Variants of an antibody Fv against a bacterial disulfide oxidoreductase

The target was a bacterial disulfide oxidoreductase, modelled with this sequence: MRRTEDGKLEVFVYGTGIICASCVNAPSSEETASWLQSLFNRKYGEQIHVRYIDFQKPTNEEEKAFARRMMLEDLWYPVVLIEDEIVTEGNPNLKKIFKKLDQLGIKPIEDE

The site considered here was formed mostly by helix and loop residues, with a small contribution from a strand, and it mixed hydrophobic and charged side chains.

The starting binder was an antibody Fv with these variable domains: VH: QVQLQESGPGLVKPSETLSLTCTVSGFSVANHRWHWVRQAPGKGLEWLGVINGGFGAFYNTPFTSRLTISVDTSKNQFSLKLSSVTAADTAVYYCARLAKHGPDHWGQGTLVTVSS VL: EIVLTQSPDFQSVTPKEKVTITCRASQSIGTNLHWYQQKPDQSPKLLIKHASTLESGIPSRFSGSGSGTDFTLTINSLEAEDAATYYCQQAMQEAITFGQGTKLEIK

Here is the predicted structure of the unmutated complex.
Amino acid sequence: MRRTEDGKLEVFVYGTGIICASCVNAPSSEETASWLQSLFNRKYGEQIHVRYIDFQKPTNEEEKAFARRMMLEDLWYPVVLIEDEIVTEGNPNLKKIFKKLDQLGIKPIEDE
Amino acid sequence: QVQLQESGPGLVKPSETLSLTCTVSGFSVANHRWHWVRQAPGKGLEWLGVINGGFGAFYNTPFTSRLTISVDTSKNQFSLKLSSVTAADTAVYYCARLAKHGPDHWGQGTLVTVSS
Amino acid sequence: EIVLTQSPDFQSVTPKEKVTITCRASQSIGTNLHWYQQKPDQSPKLLIKHASTLESGIPSRFSGSGSGTDFTLTINSLEAEDAATYYCQQAMQEAITFGQGTKLEIK
């Protein structure tokens, strides 16, 4: 399981700062990552860290490899990765994300 | 409607550079992933590479040393340059948009013959 | 590199028959497998996306199935206009690759 140094599950969001001309009024990929982090903080507390990666500016070999995959498979960004699995592409599908987190044993905090 | 049209010389001498341009209408070249695919006479389809919006391209392994794909957003075009050509590079060259969540778009193809 | 191997290379078929073309991937590609039709002197035309999703405007006699390494294109009632070469294609990793092609001719 991919985790930060302090034990949080890492959720990766691959996207770009380039604004899609056909996506009028849509949030940027980075704004989507920030929104997901806020949502996860509310629902799961400090269990999850969202990491945003700009696929046009990969910083290591792993990021370069996934950028290539996004290009070849024509994935719609932003892409949400959990445990090396593509969970959603394009506008996030929260049902799929929550299902994946539940399968990994990541439980909501009790203050709902 | 989205249309793609290849253009460039139909004849290239061995050891020279094959240069083709794909003109895109109906979509901005900056917003999509654009491919080059070729087909030698009587042979199958061979993918050459892809580019997105003018950032880095990805090339099929045999072509990494000879192939450059680039984008000109001001003309709404993307281009192919293949250096050091031989007779083995004789083919119909297609530009294409190979979409996951929408229809494919292909140019009509242009034959490039490599001959002295 | 992911190699796609089609079978058969060539088939002569009678109109109205059911035709089956197979594609085998050298490693698992999930459902990242697409089918193209190419008629002489024409660009390829997408028929089937993601193993089984029929592209808009393609006749319902075409269907696709499979996942992992074994995939099938089926033409349920062949028509004369279906004489063409058919290619499978994947885009999962490293490079986009195509099968070697299957040429269908009408008897």

All structures and outcomes were computed rather than measured, each effect being judged by comparing predicted interfaces. Residues were numbered sequentially along each chain, not by an antibody convention. Each mutant was built from and compared with the best design so far, called the incumbent. The first incumbent was the starting Fv, which could not be placed reliably on the target.

After heavy-chain R33K + light-chain Q93M, the binder was predicted to hold the target more loosely than the incumbent did. The first mutation kept a positive charge in CDR-H1 but gave up the guanidinium group, a versatile hydrogen-bond donor, and the second made a polar CDR-L3 position hydrophobic. Neither design had a dependable binding geometry, so no contact could explain the loss.

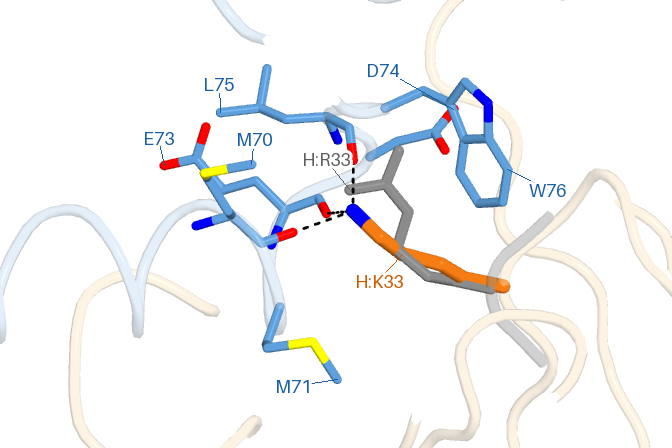
Heavy-chain R33K near target Met70, Asp74 and Leu75, with the old binder laid onto the new pose (old side chain gray, new side chain orange, target residues blue). These views use one predicted model apiece and draw its polar contacts as dashes; the discussion ignores those that don't recur across predictions.

When heavy-chain F55Y + L98V was put into the binder, predicted affinity fell. The pair added a hydroxyl to an aromatic ring in CDR-H2 and shortened an aliphatic side chain in CDR-H3. The placement of the Fv remained uncertain, and both mutations were dropped.

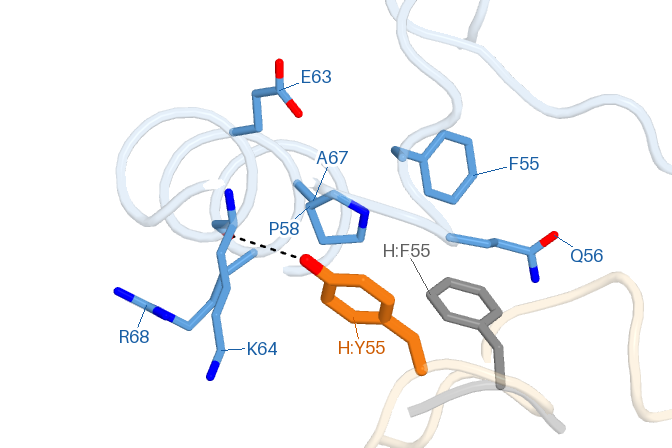
Heavy-chain F55Y with target residues including Phe55, Gln56 and Arg68.

With heavy-chain V50W, the modelled complex seemed more loosely bound. A large indole replaced a compact branched side chain in CDR-H2. The extra bulk may have been hard to accommodate, although there was no trustworthy pose in which to check this.

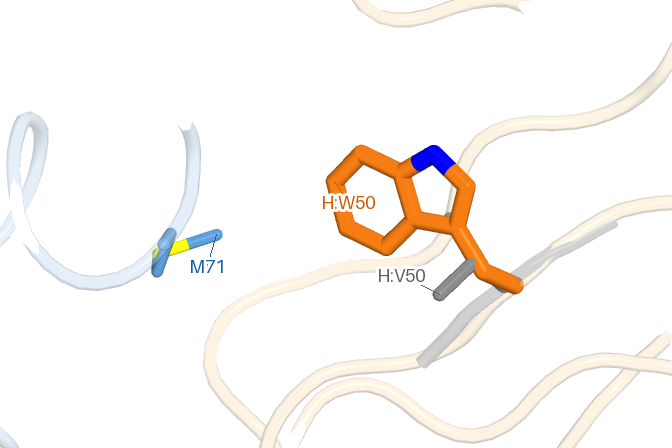
Heavy-chain V50W and target Met71, with the old binder laid onto the new pose.

Predicted engagement of the target by the heavy-chain K100R mutant persisted essentially unchanged. The exchange preserved a long, positively charged side chain in CDR-H3, and the Fv found no settled position with either residue. The starting design remained the incumbent.

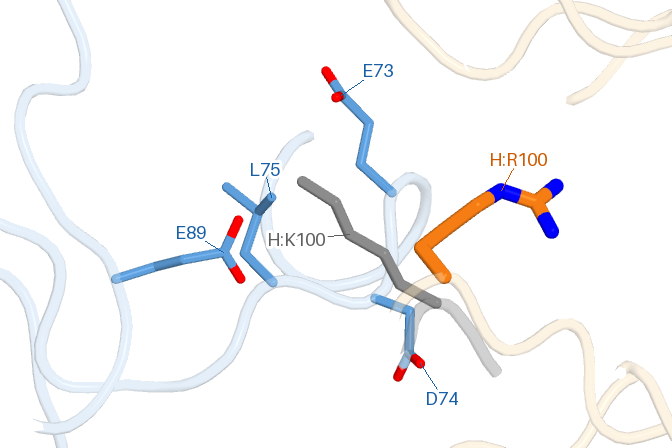
Heavy-chain K100R with target Glu73, Asp74, Leu75 and Glu89.

For heavy-chain G56A + L98D, computed binding went down. Alanine restricted a flexible point in CDR-H2, while aspartate put a negative charge at a hydrophobic CDR-H3 position. Either might have been costly, but the interface was too poorly defined to supply a reason.

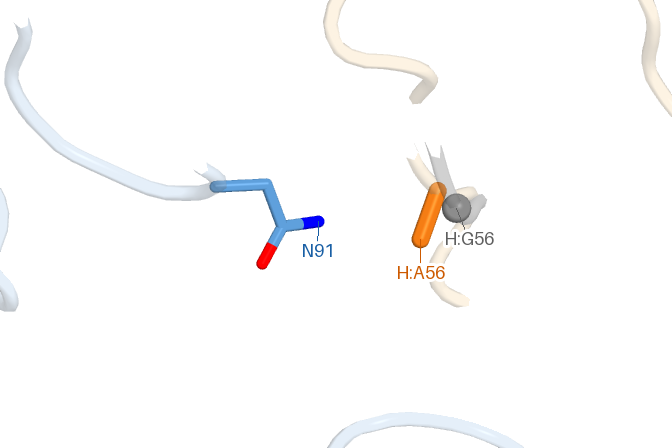
Heavy-chain G56A and target Asn91, with the old binder laid onto the new pose.

After heavy-chain F58V + light-chain E94T, the binder was expected to grip the target more loosely than the incumbent did. Small beta-branched residues replaced an aromatic ring in CDR-H2 and a carboxylate in CDR-L3. Again no contacts could be assigned with confidence, and the starting sequence was retained.

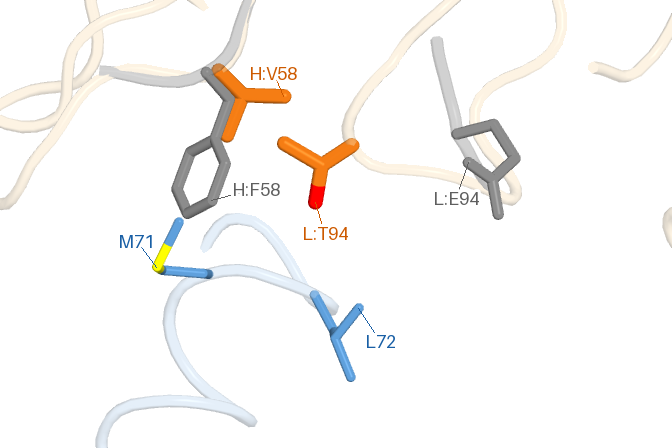
Heavy-chain F58V + light-chain E94T with target Met71 and Leu72, the old binder being laid onto the new pose.

When heavy-chain F58L + light-chain M92R was introduced, predicted affinity rose sharply. The Fv now adopted a well-defined pose. Heavy-chain Leu58 rested against target Arg68 and Met71, where the methylene groups of arginine and the methionine side chain could offer suitable partners for an aliphatic residue. Light-chain Arg92 lay against target Arg69, a close approach of like charges that was evidently tolerated but did not itself explain the gain. The contributions of the two mutations could not be separated, and both were carried into the new incumbent.

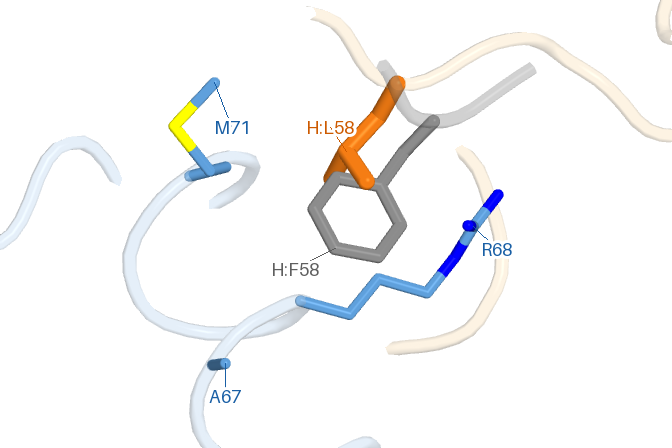
Heavy-chain F58L with target Ala67, Arg68 and Met71.

With heavy-chain I51L + K100Q, the modelled complex seemed far more loosely bound. In the incumbent, heavy-chain Ile51 only grazed target Met71. Heavy-chain Lys100, however, formed a salt bridge with target Glu89, made a backbone hydrogen bond with target Asp74, and packed against both residues and target Leu75. The mutant no longer had a reliable pose. Neutral glutamine could not supply the salt bridge, which made lost charge a plausible cause, although a structural effect of I51L was not excluded.

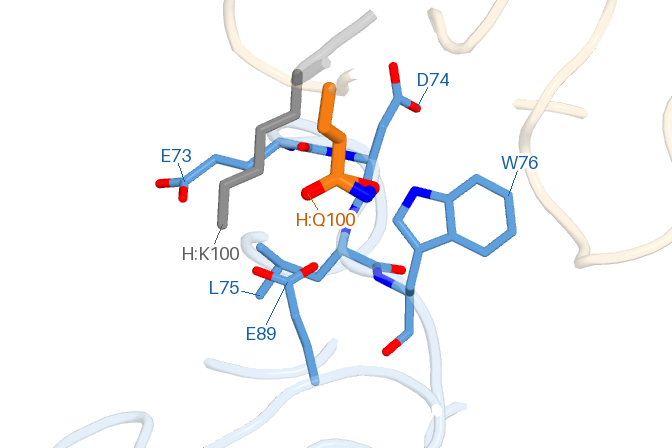
Heavy-chain K100Q with target Glu73, Asp74, Leu75, Trp76 and Glu89.

Predicted engagement by the light-chain A91R + I96L mutant waned severely. Light-chain Ala91 had sat directly against target Leu72, which light-chain Ile96 touched only lightly, and after the exchange the binding geometry became uncertain. A long, charged arginine probably fitted poorly where a methyl group had met a hydrophobic side chain, though the pair did not isolate that effect. Neither mutation was kept.

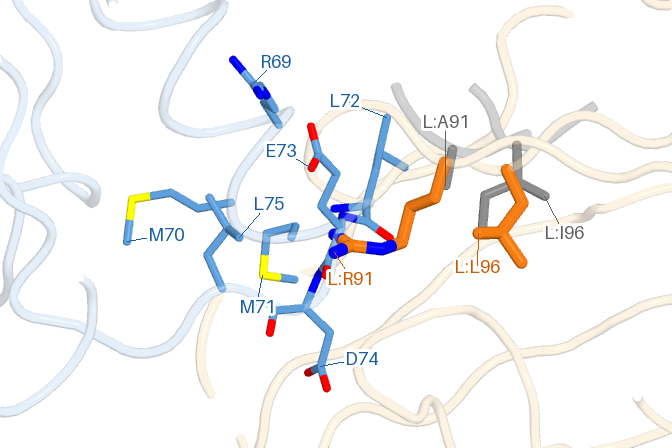
Light-chain A91R + I96L laid onto the earlier design's pose, with target Arg69 through Leu75.

For light-chain Q93G, computed binding went up. The mutated position made only marginal contact with target Leu72, both before and after. The difference appeared next door, where light-chain Arg92 gained packing and a salt bridge with target Glu73. Glycine may have allowed CDR-L3 to adjust so that this arginine reached an acidic partner. The mutant became the incumbent.

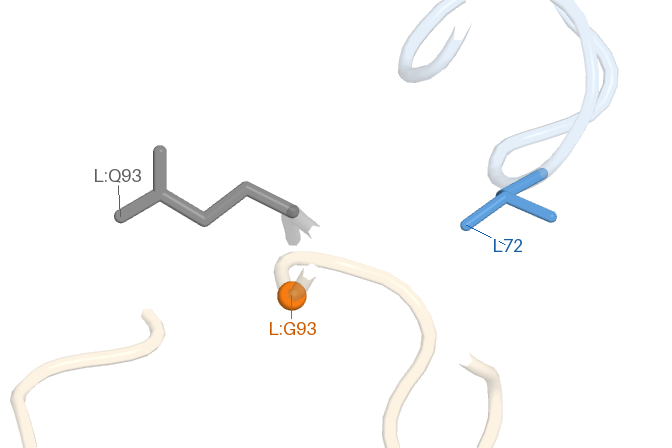
Light-chain Q93G with target Leu72.

After heavy-chain G54N + L58F, the binder was predicted to hold the target less tightly than the incumbent did. Heavy-chain Asn54 made a backbone hydrogen bond with target Gln56, where glycine had had no consistent contact. The restored heavy-chain Phe58 met target Arg68 and Met71 as leucine had, and heavy-chain Tyr59 gained a backbone hydrogen bond with target Arg68. These contacts did not account for the decline, and the pair was discarded despite its added hydrogen bonds.

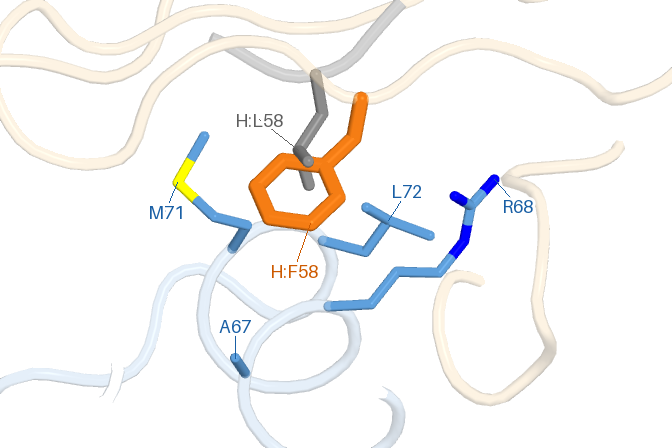
Heavy-chain L58F with target Ala67, Arg68, Met71 and Leu72.

When heavy-chain L58R was put into the binder, predicted affinity fell steeply. Leucine had packed against target Arg68 and Met71, whereas the arginine mutant could not be positioned with confidence. This single mutation showed how sensitive the position was. The likely reason was that it replaced hydrophobic packing with a positive charge beside a target arginine, and heavy-chain Leu58 was retained.

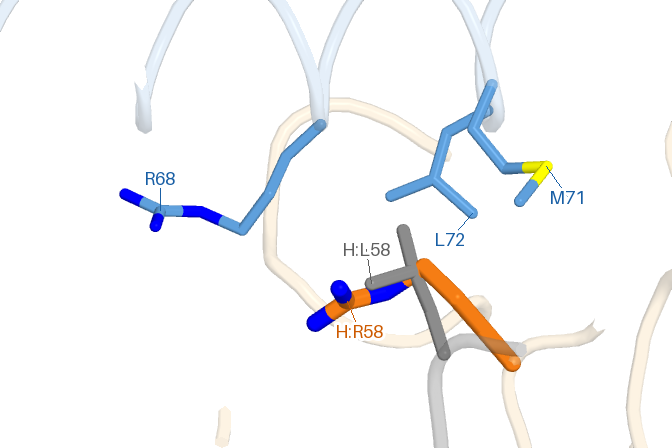
Heavy-chain L58R with target Arg68, Met71 and Leu72.

With heavy-chain G56L + K100R, the modelled complex seemed more tightly bound. Heavy-chain Gly56 had scarcely reached target Met71, but leucine packed against target Phe55, Gln56 and Met71. Heavy-chain Arg100 kept the lysine's contacts with target Asp74, Leu75 and Glu89 and added a salt bridge with target Glu73, consistent with a broad guanidinium group reaching between carboxylates. Elsewhere, heavy-chain Gly54 and Tyr59 gained backbone hydrogen bonds with target Gln56 and Arg68, respectively, and light-chain Ile96 settled against target Leu72, while heavy-chain Phe55 lost its packing with target Gln56. K100R alone had been neutral in the poorly placed starting design, so the gain might have come from G56L, from arginine in its new setting, or from both. Both mutations entered the incumbent.

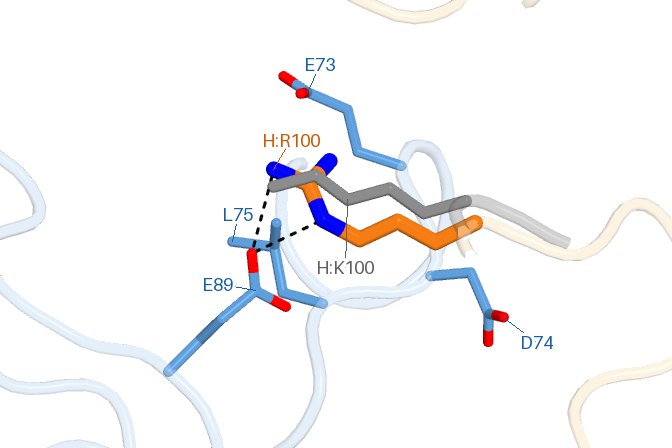
Heavy-chain K100R with target Glu73, Asp74, Leu75 and Glu89.

Predicted engagement by the heavy-chain F55G mutant persisted at about the same level. Phenylalanine and glycine alike merely brushed target Gln56, suggesting that the ring contributed little in this background. The incumbent kept its phenylalanine.

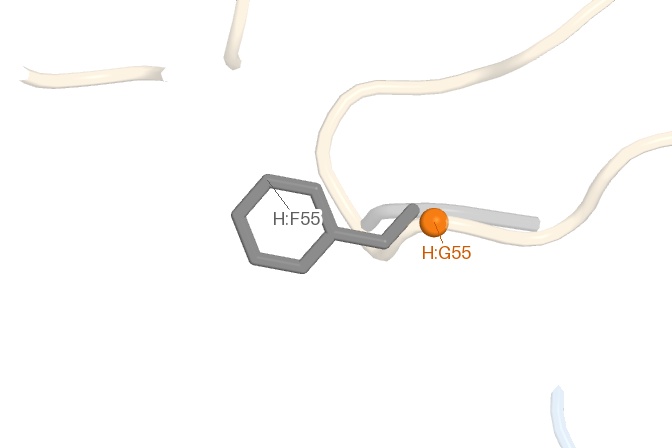
Heavy-chain F55G, with no target residue close enough to be drawn.

For heavy-chain L98Y + R100N, computed binding went down markedly. Heavy-chain Tyr98 packed against target Asp74, which leucine had hardly touched. Heavy-chain Asn100 preserved the backbone hydrogen bond with target Asp74 but lost the arginine's packing and its salt bridges with target Glu73 and Glu89. Hydrogen bonds also disappeared in CDR-H2, from heavy-chain Asn52 and Gly54 to target Gln56 and from heavy-chain Tyr59 to target Arg68. The result fitted a need for positive charge at heavy-chain position 100. However, every mutant altering heavy-chain Leu98 had also fared worse, so the tyrosine might have shared responsibility.

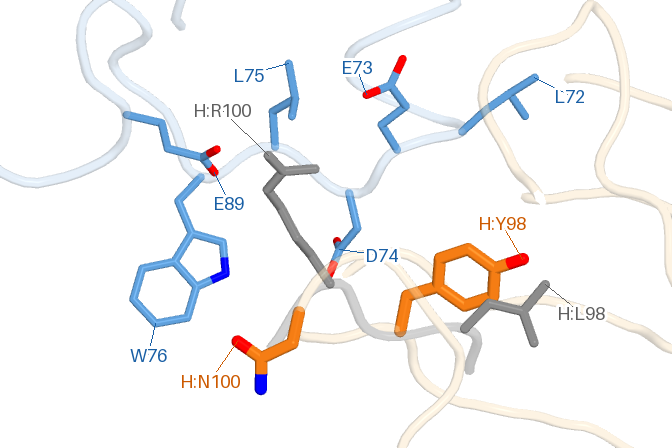
Heavy-chain L98Y + R100N with target Leu72 through Trp76 and Glu89.

The best design overall carried heavy-chain G56L + F58L + K100R and light-chain M92R + Q93G. It had a confidently modelled interface and was predicted to bind far better than the starting Fv. Its sequence was: VH: QVQLQESGPGLVKPSETLSLTCTVSGFSVANHRWHWVRQAPGKGLEWLGVINGGFLALYNTPFTSRLTISVDTSKNQFSLKLSSVTAADTAVYYCARLARHGPDHWGQGTLVTVSS VL: EIVLTQSPDFQSVTPKEKVTITCRASQSIGTNLHWYQQKPDQSPKLLIKHASTLESGIPSRFSGSGSGTDFTLTINSLEAEDAATYYCQQARGEAITFGQGTKLEIK

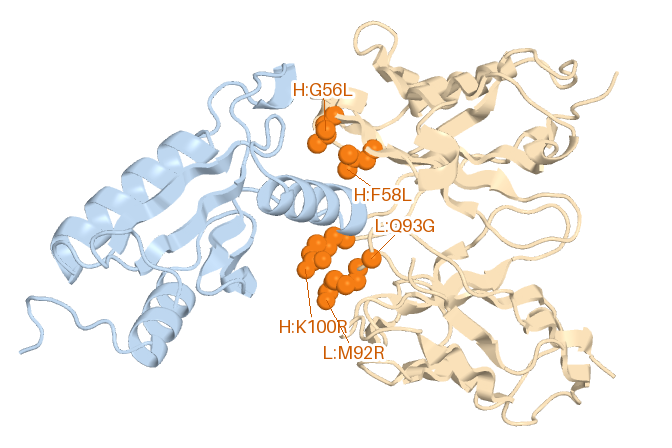
The final complex, with the target pale blue, the binder pale orange and the side chains that differ from the start shown as orange spheres.

The predictions favored a binder that met the target's hydrophobic residues with well-fitted nonpolar side chains and its acidic residues with positive charge. Leucines at heavy-chain positions 56 and 58, together with heavy-chain Val50, covered target Met71, while heavy-chain Trp47 and light-chain Ala91 and Ile96 gathered around target Leu72. Heavy-chain Arg100 paired with target Glu73 and Glu89, and heavy-chain Arg33 with target Asp74. Light-chain Arg92 also paired with target Glu73, apparently helped by the adjacent glycine. Hydrogen bonds from CDR-H2 to target Gln56 and Arg68, and packing of heavy-chain His101 against target Trp76, extended the interface, whereas the ring of heavy-chain Phe55 appeared dispensable.

The predictions most clearly disfavored arginine at heavy-chain position 58 and, in the starting background, tryptophan at heavy-chain position 50. On the weaker evidence of paired mutations, they also argued against a neutral amide at heavy-chain position 100, a large charged residue at light-chain position 91, and replacement of heavy-chain Leu98.